The target is ATP synthase subunit delta, or possibly one domain of it.

Target sequence: MALCGLLLLGLLEFYGCNSIMINTKLVQNYTSALFNNALANALEDKIFEQIKIIDQLINDNAQIKEAIFSPIVKNIDKCKIIELIAKNFSVESTVKQLLLILLKHSRMPILSNIVVLYQQLLNKSRNIKMVTITSAKILHSEEKQWLTKHLETDFQQKVAIKFSQNQSIIGGIIIQYDSVVRDYSIDGMLKKIIKTLKTTKI

Starting minibinder sequence: DSFLSLIRRFARKLDAVLDDDDDDDDDIEAAARKFKKAIKSGSGDEEIREAFAALWRLFFGPDGYPFYFFFFSSS

Predicted structure:
């Protein structure tokens, strides 16, 4: 919790300090930081619902909208409003931290853009095939890139690959995804020959 | 390890398992015996590679072909 929150806060503060204008890259950086944190904690749907309902509340409630966006209202009072909203909706600490940082840098209007982009990331991530590749040798970056591109072409979708090493397979690779095992290893070839001969040695 | 070193290790393990009579029950057994004969005859490196490639294609078919060459990029 503290380490993940510290990383998110550090990324948000960095990008907030470097810009006085809203742009596509700024929205991307805020949204990616939030989404990656949510995904790591398995909270991606919960975080999405929280930012969505808070965005709706601010846009649909004229009194809250005026209080948040008015130049007459002091920032400390705007922070109190955000704290109350966060408590009332029991939001995750990462969502509260995002809102406070946006407020600090006078960037609350980009919250709506963050919600839209977050939804896009959520939809895209659900079409990512999770794959584990076990190899006998340590793979070089070129070999890893080749495997990623080949599997993306084969599956006709993006892949996220976890690479593992296991010298006991002698040579080759084992590709695992969902409940499927594609064994292109020398050990696997030997085991299949043994099984075909009805020899039960391993 | 080099490609040939891996092939020779595989051949030794195969010899320990497949050293029965010549009664070939299916295509996999027949291909494995053919590969074993190529190794025992003292064939050159290229003939050994070709024999292993033939066995690989029999085991994995067209879907396995892209992964065959992946192992040998470092040799």
């Amino acid at each position: 919790m503290a380490l993940c929150g510290l990383l998110l806060l550090g990324l948000l503060e960095f990008y907030g300090c470097n810009s006085i204008m809203i742009n596509t890259k700024l929205v991307q950086n805020y949204t990616s930081a939030l989404f990656n944190n949510a995904l790591a904690n398995a909270l991606e749907d919960k975080i999405f619902e929280q930012i969505k309902i808070i965005d709706q509340l601010i846009n649909d409630n004229a009194q809250i909208k005026e209080a948040i966006f008015s130049p007459i209202v002091k920032n400390i009072d705007k922070c109190k409003i955000i704290e109350l909203i966060a408590k009332n909706f029991s939001v995750e600490s990462t969502v509260k931290q995002l809102l406070l940082i946006l407020l600090k840098h006078s960037r609350m209007p980009i919250l709506s853009n963050i919600v839209v982009l977050y939804q896009q990331l959520l939809n895209k991530s659900r079409n990512i095939k999770m794959v584990t590749i076990t190899s006998a040798k340590i793979l070089h970056s070129e070999e890893k890139q080749w495997l990623t591109k080949h599997l993306e072409t084969d599956f006709q979708q993006k892949v996220a690959i976890k690479f593992s090493q296991n010298q006991s397979i002698i040579g080759g690779i084992i590709i695992q995804y969902d409940s499927v095992v594609r064994d292109y290893s020398i050990d696997g070839m030997l085991k299949k020959i043994i099984k075909t001969l009805k020899t039960t040695k391993i | 390890d080099s490609f040939l070193s891996l092939i020779r290790r595989f051949a030794r393990k195969l010899d320990a398992v497949l050293d029965d009579d010549d009664d070939d029950d299916d295509d996999i057994e027949a291909a494995a015996r053919k590969f074993k004969k190529a190794i025992k005859s003292g064939s050159g490196d290229e003939e050994i590679r070709e024999a292993f490639a033939a066995l690989w294609r029999l085991f994995f078919g067209p879907d396995g072909y892209p992964f065959y060459f992946f192992f040998f990029s470092s040799s």

Every structure and every statement about binding here comes from a computed prediction, with nothing measured.

## Positions 18 and 70

Binder L18 rests on target L197, while binder F70 lies against target L139, E143, W146 and L147. What happens with L18->V and F70->E together?

Predicted binding is essentially unchanged, so the starting design remains the parent sequence. V18 only grazes target L197, and E70 keeps only target W146. Binder L6 picks up target I186, but the contacts do not clearly explain why the losses cost so little.

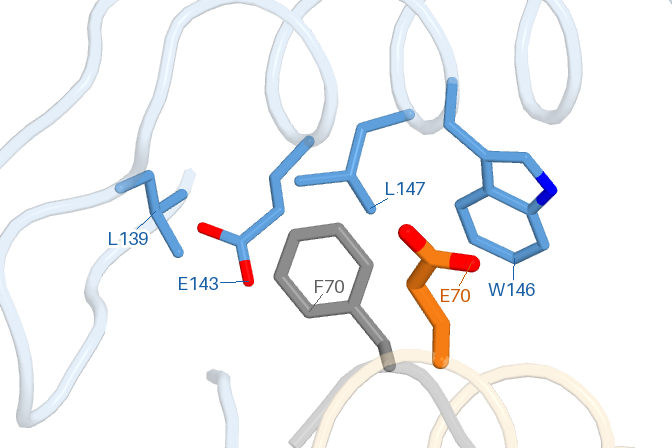
F70->E beside target L139, E143, W146 and L147, with the old side chain gray, the new one orange and target residues blue. The close-ups each come from a single predicted structure, whose polar contacts are dashed; the description keeps to bonds found in a majority of the models.

## Position 59

Binder F59, in the third helix, packs against target M189, K192 and I193. Does F59->I, which trades the ring for a branched aliphatic chain, make a difference?

It brings a large predicted gain, and this variant becomes the parent sequence. I59 touches the same three residues, so the likely reason is shape: a compact side chain may settle against this target helix more easily than a ring.

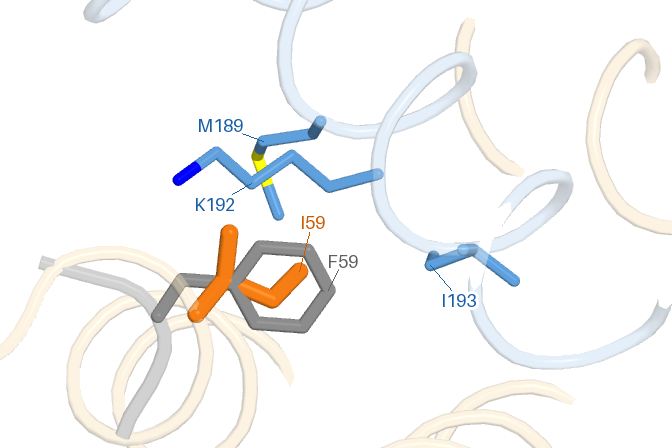
F59->I with target M189, K192 and I193.

## Positions 52 and 73

Binder F52 touches target I186 and M189, and binder S73 hydrogen-bonds to target E143. How do F52->Y and S73->T fare?

The variant is much less likely to bind, by the model, and is dropped. Y52 loses target I186, T73 loses the hydrogen bond, and binder F60 leaves target D183. A hydroxyl may be unwelcome in the nonpolar surroundings of position 52, though either mutation could be responsible.

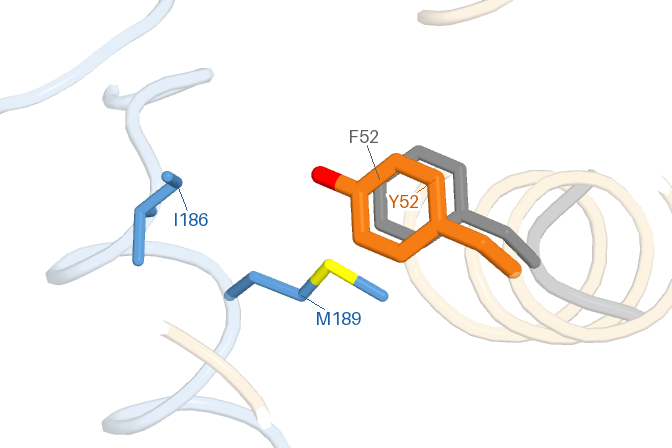
F52->Y with target I186 and M189.

## Position 26

Binder D26 sits in a loop against target T196. What does D26->H do on its own?

Predicted binding is reduced, and the parent sequence stands. Yet H26 keeps target T196 and adds both packing and a hydrogen bond with target T200. The contacts do not explain the loss, a reminder that an extra hydrogen bond is no guarantee of a better design.

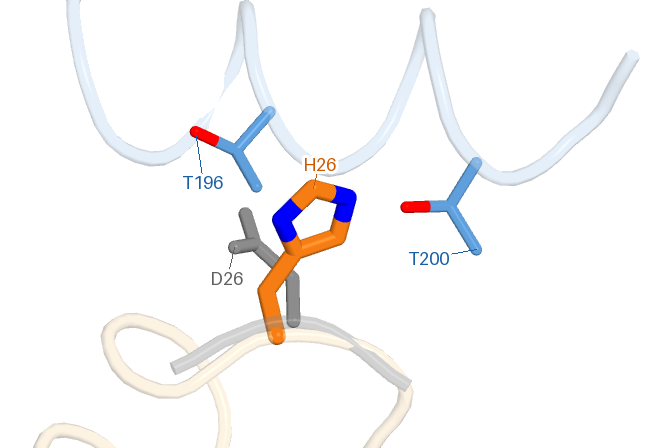
D26->H with target T196 and T200.

## Position 14

In the first helix, binder L14 meets target L190 and I193. Does swapping it for its isomer, L14->I, matter?

The variant is predicted to bind more weakly, so leucine stays. I14 retains target I193 but no longer reaches L190. Isoleucine branches closer to the backbone, which probably puts its bulk in the wrong place to bridge the two.

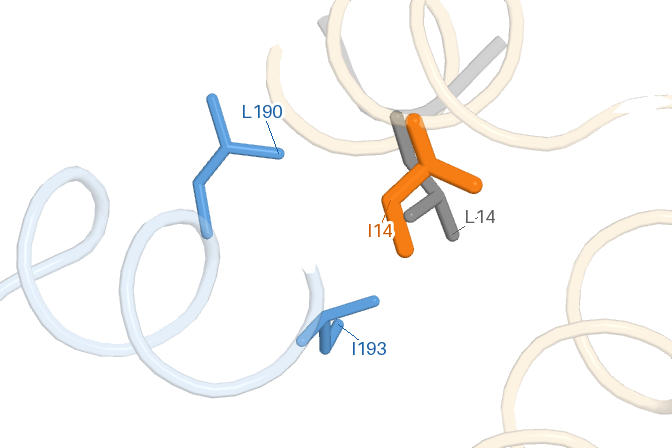
L14->I with target L190 and I193.

## Positions 13, 66 and 71

Binder K13 lies on target I170 and L190, binder P66 on target W146 and H150, and binder F71 on target G171, G172 and I186. What follows from K13->I, P66->F and F71->N?

The result is a predicted loss, and none is kept. I13 gives up target I170, and F66 gives up target W146. N71 holds target I186 and hydrogen-bonds to the backbone of target G172, but leaves G171. Thinner packing at all three sites is a plausible cause.

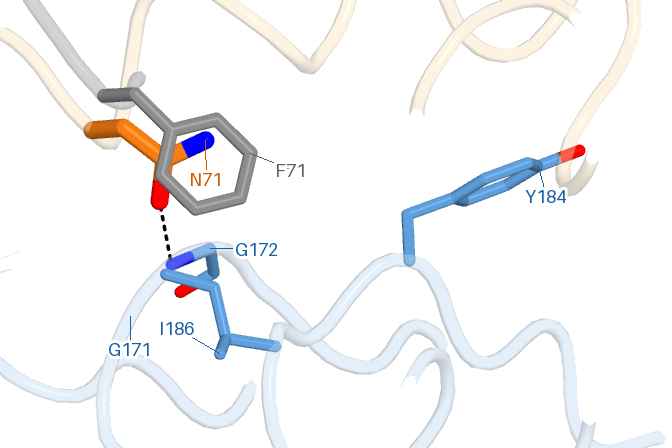
F71->N with target G171, G172, Y184 and I186.

## Positions 13, 22 and 23

Binder K13 touches target I170 and L190, whereas the binder's loop residues D22 and D23 have no steady partner. What comes of K13->R, D22->F and D23->F?

This variant is less likely to bind, by the model, and is set aside. R13 keeps both contacts and adds a salt bridge to target D187. F22 meets target K201, which F23 only brushes. Two largely exposed rings in a polar loop may cost more than the salt bridge returns.

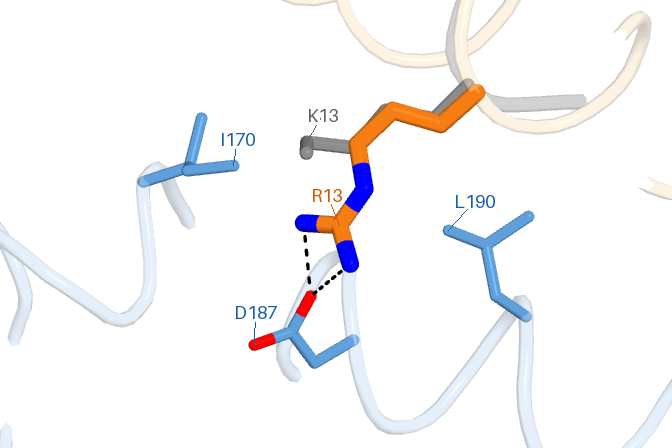
K13->R with target I170, D187 and L190.

## Positions 29 and 59

Binder E29, in the second helix, touches target L197, and binder I59 sits on target M189, K192 and I193. How does the model respond to E29->L with I59->W?

Predicted binding is reduced, leaving the parent sequence in place. L29 adds target T196 and W59 keeps its three partners, but binder F10 loses target I193 and binder F52 loses target M189. Tryptophan may prop the surfaces apart, consistent with the earlier preference for isoleucine over phenylalanine, although it is not tested alone.

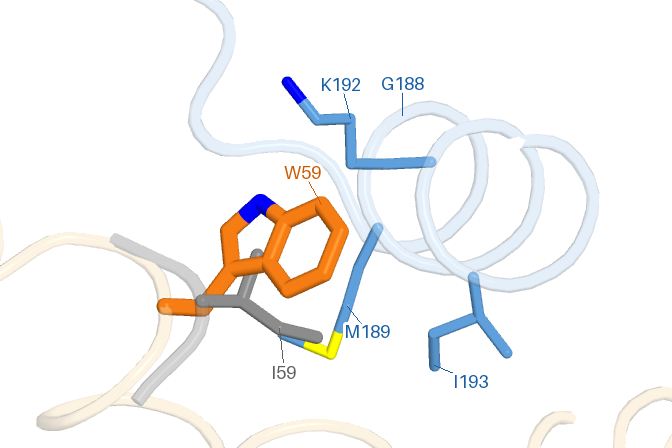
I59->W with target G188, M189, K192 and I193.

## Position 6

Binder L6 lies against the target loop at I170 and G171. What is the effect of the larger side chain in L6->F?

There is a large predicted loss, and the mutation is discarded. F6 keeps both partners and adds target I186, so missing contacts are not the explanation. A rigid ring may simply fit poorly against this loop.

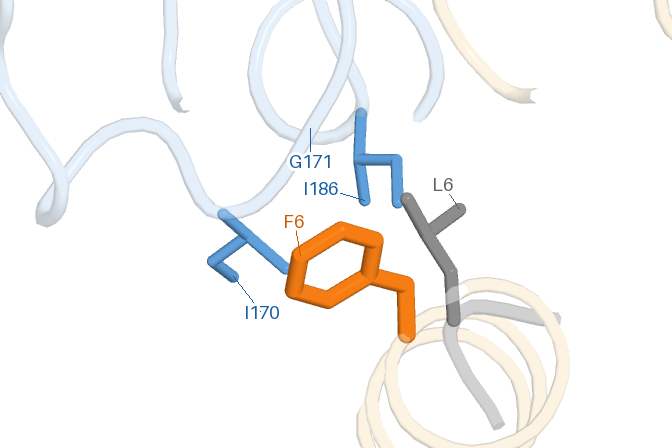
L6->F with target I170, G171 and I186.

## Position 71

Binder F71, in the fourth helix, covers target G171, G172 and I186. What if it shrinks, as in F71->V?

Predicted binding stays about level, and the parent sequence is retained. V71 touches only target I186, while binder F70 now packs against target G172 and forms a backbone hydrogen bond with it. The neighbor may be compensating for the missing ring.

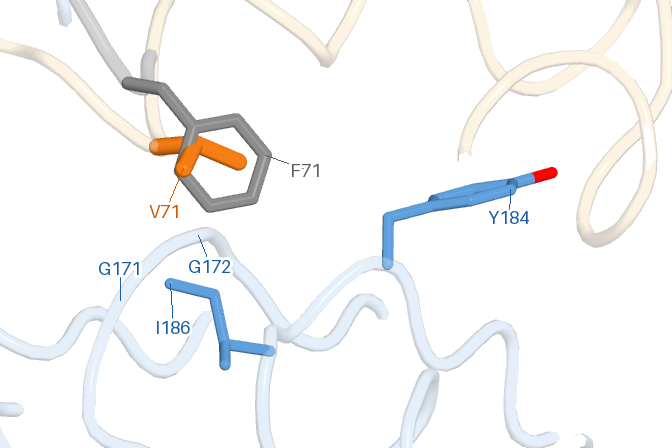
F71->V with target G171, G172, Y184 and I186.

## Positions 6 and 10

Binder L6 contacts target I170 and G171, and binder F10 contacts target I186, M189, L190 and I193. Where do L6->M and F10->D lead?

The variant is far less likely to bind, by the model, and is abandoned. It cannot be placed reliably on the target, so its contacts are unknown. Aspartate is the natural suspect, since it puts a charge where a ring met four hydrophobic side chains, but it is not tested separately.

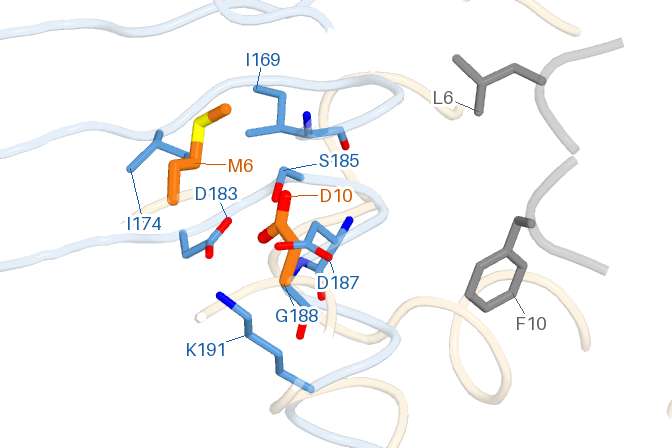
F10->D and L6->M, overlaid on the parent sequence's pose, with target I169, I174, D183, S185, D187, G188 and K191.

## Positions 29 and 50

Binder E29 touches target L197, while binder E50 makes no lasting contact with the target. What does removing both charges, through E29->I and E50->A, do?

Predicted binding is improved, and both mutations enter the parent sequence. I29 packs on target T196 as well as L197, and A50 still has no partner. A nonpolar side chain probably suits target L197 better than a carboxylate, though alanine could also contribute by stabilizing the binder's third helix.

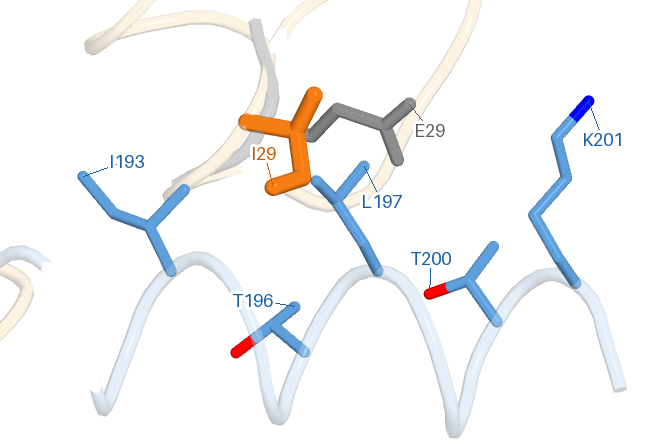
E29->I with target I193, T196, L197, T200 and K201.

## Positions 29 and 52

Binder I29 now rests on target T196 and L197, and binder F52 on target I186 and M189. How do the more polar choices I29->Q and F52->Y compare?

They are predicted to bind more weakly and are not carried forward. Q29 keeps target L197 and hydrogen-bonds to target T200 and the backbone of T196. Y52 again loses target I186. The new hydrogen bonds may not repay the lost nonpolar packing.

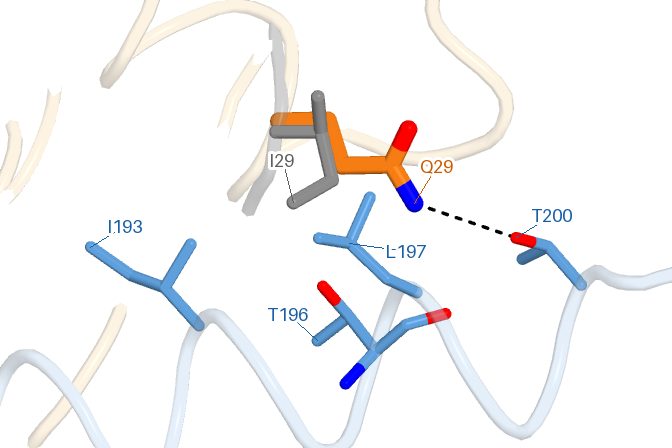
I29->Q with target I193, T196, L197 and T200.

## Positions 9, 29 and 66

Binder R9 leans on target I170, binder I29 on target T196 and L197, and binder P66 on target W146 and H150. What about R9->F, I29->S and P66->L?

The model gives a predicted loss, so the parent sequence holds. F9 keeps target I170, but S29 scarcely reaches target L197 and L66 loses target H150. Weaker packing at either site could account for it. Both replacements tried for binder P66 touch just one of its two partners.

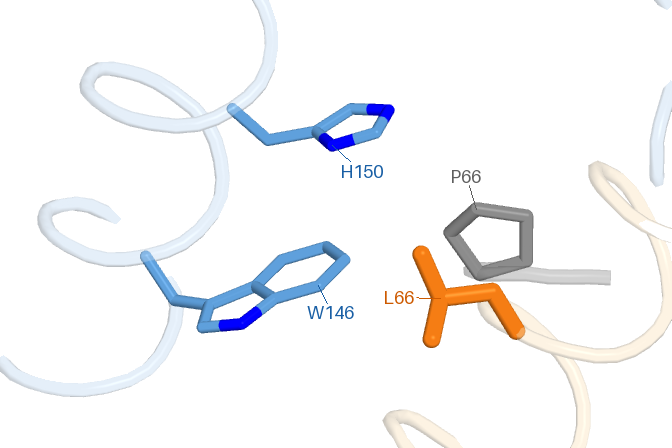
P66->L with target W146 and H150.

## Positions 9, 17 and 29

Binder R9 touches target I170, binder V17 touches target I194, and binder I29 touches target T196 and L197. How do R9->W, V17->R and I29->Q work out?

Predicted binding is sharply reduced, and all three are dropped. W9 adds target I186, R17 stays on target I194, and Q29 trades target T196 for a hydrogen bond to target T200. Charged and polar groups now face target I194 and L197, a likely mismatch, though the bulky tryptophan may share the blame.

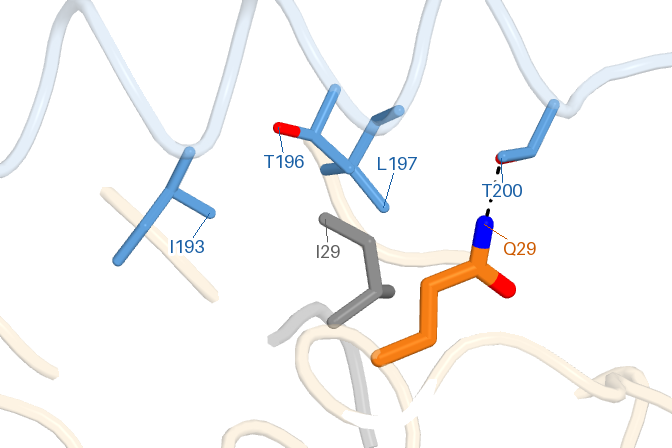
I29->Q with target I193, T196, L197 and T200.

## Positions 6, 26 and 56

Binder L6 now touches only target I170, binder D26 touches target T196, and binder W56 touches target Y184 and M189. What happens with L6->M, D26->H and W56->F?

The variant is predicted to bind more tightly and becomes the parent sequence. M6 spans target I170, G171 and I186, H26 adds target T200, and F56 keeps only target M189. Binder A32 also gains target I193. Flexible methionine may fit where phenylalanine, with the same partners, fared badly. No single mutation can take the credit, particularly as D26->H alone was a predicted loss in an earlier parent sequence.

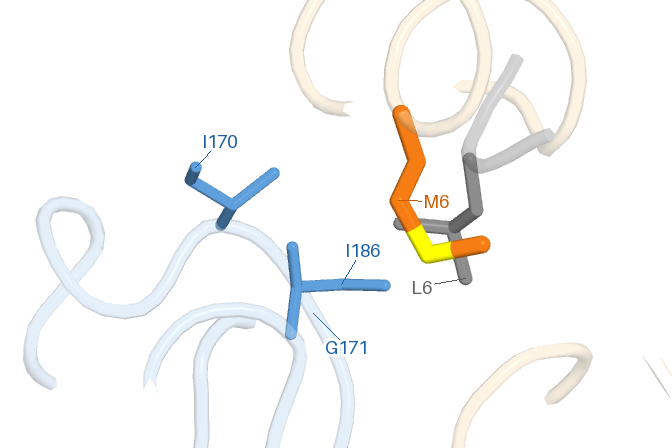
L6->M with target I170, G171 and I186.

## What this target wants

The best design carries L6->M, D26->H, E29->I, E50->A, W56->F and F59->I. Its predicted binding is greatly improved over the start, and its modelled interface is confident.

Final sequence: DSFLSMIRRFARKLDAVLDDDDDDDHDIIAAARKFKKAIKSGSGDEEIRAAFAALFRLIFGPDGYPFYFFFFSSS

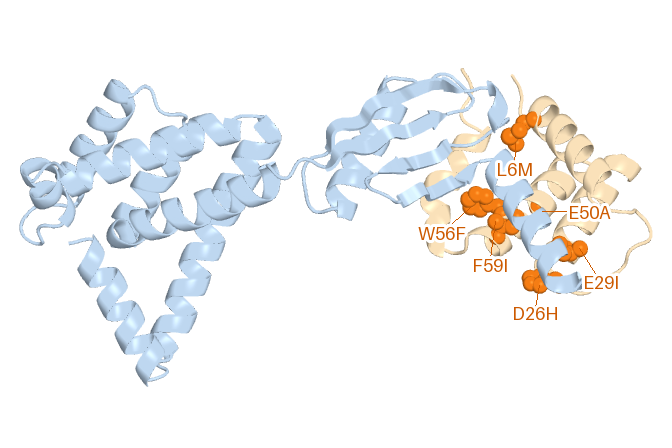
The final complex, with the target pale blue, the binder pale orange and side chains that differ from the start as orange spheres.

The predictions favor well-fitted nonpolar packing along the target helix bearing I186, M189, L190, I193, I194 and L197. Binder F10, L14, V17, I29, F52, L55, F56, I59 and F60 carry this surface. The clearest preferences are isoleucine over phenylalanine at 59 and leucine over isoleucine at 14. Variants with several mutations also point toward phenylalanine at 10 and 52 and nonpolar side chains at 17 and 29.

At the target's I170 loop, the predictions favor leucine or methionine at binder position 6. A second patch, around target W146, L147 and H150, is covered by binder P66, F70 and the broadly contacting but never mutated F67, with binder S73 hydrogen-bonding to target E143 nearby. Binder positions 70 and 71 appear more forgiving.

The predictions argue against rings at binder positions 6 and 59 and, less directly, against charges or polar groups facing the hydrophobic helix. An added hydrogen bond or salt bridge is not enough to recommend a mutation, since for this target the model seems to reward fit above all.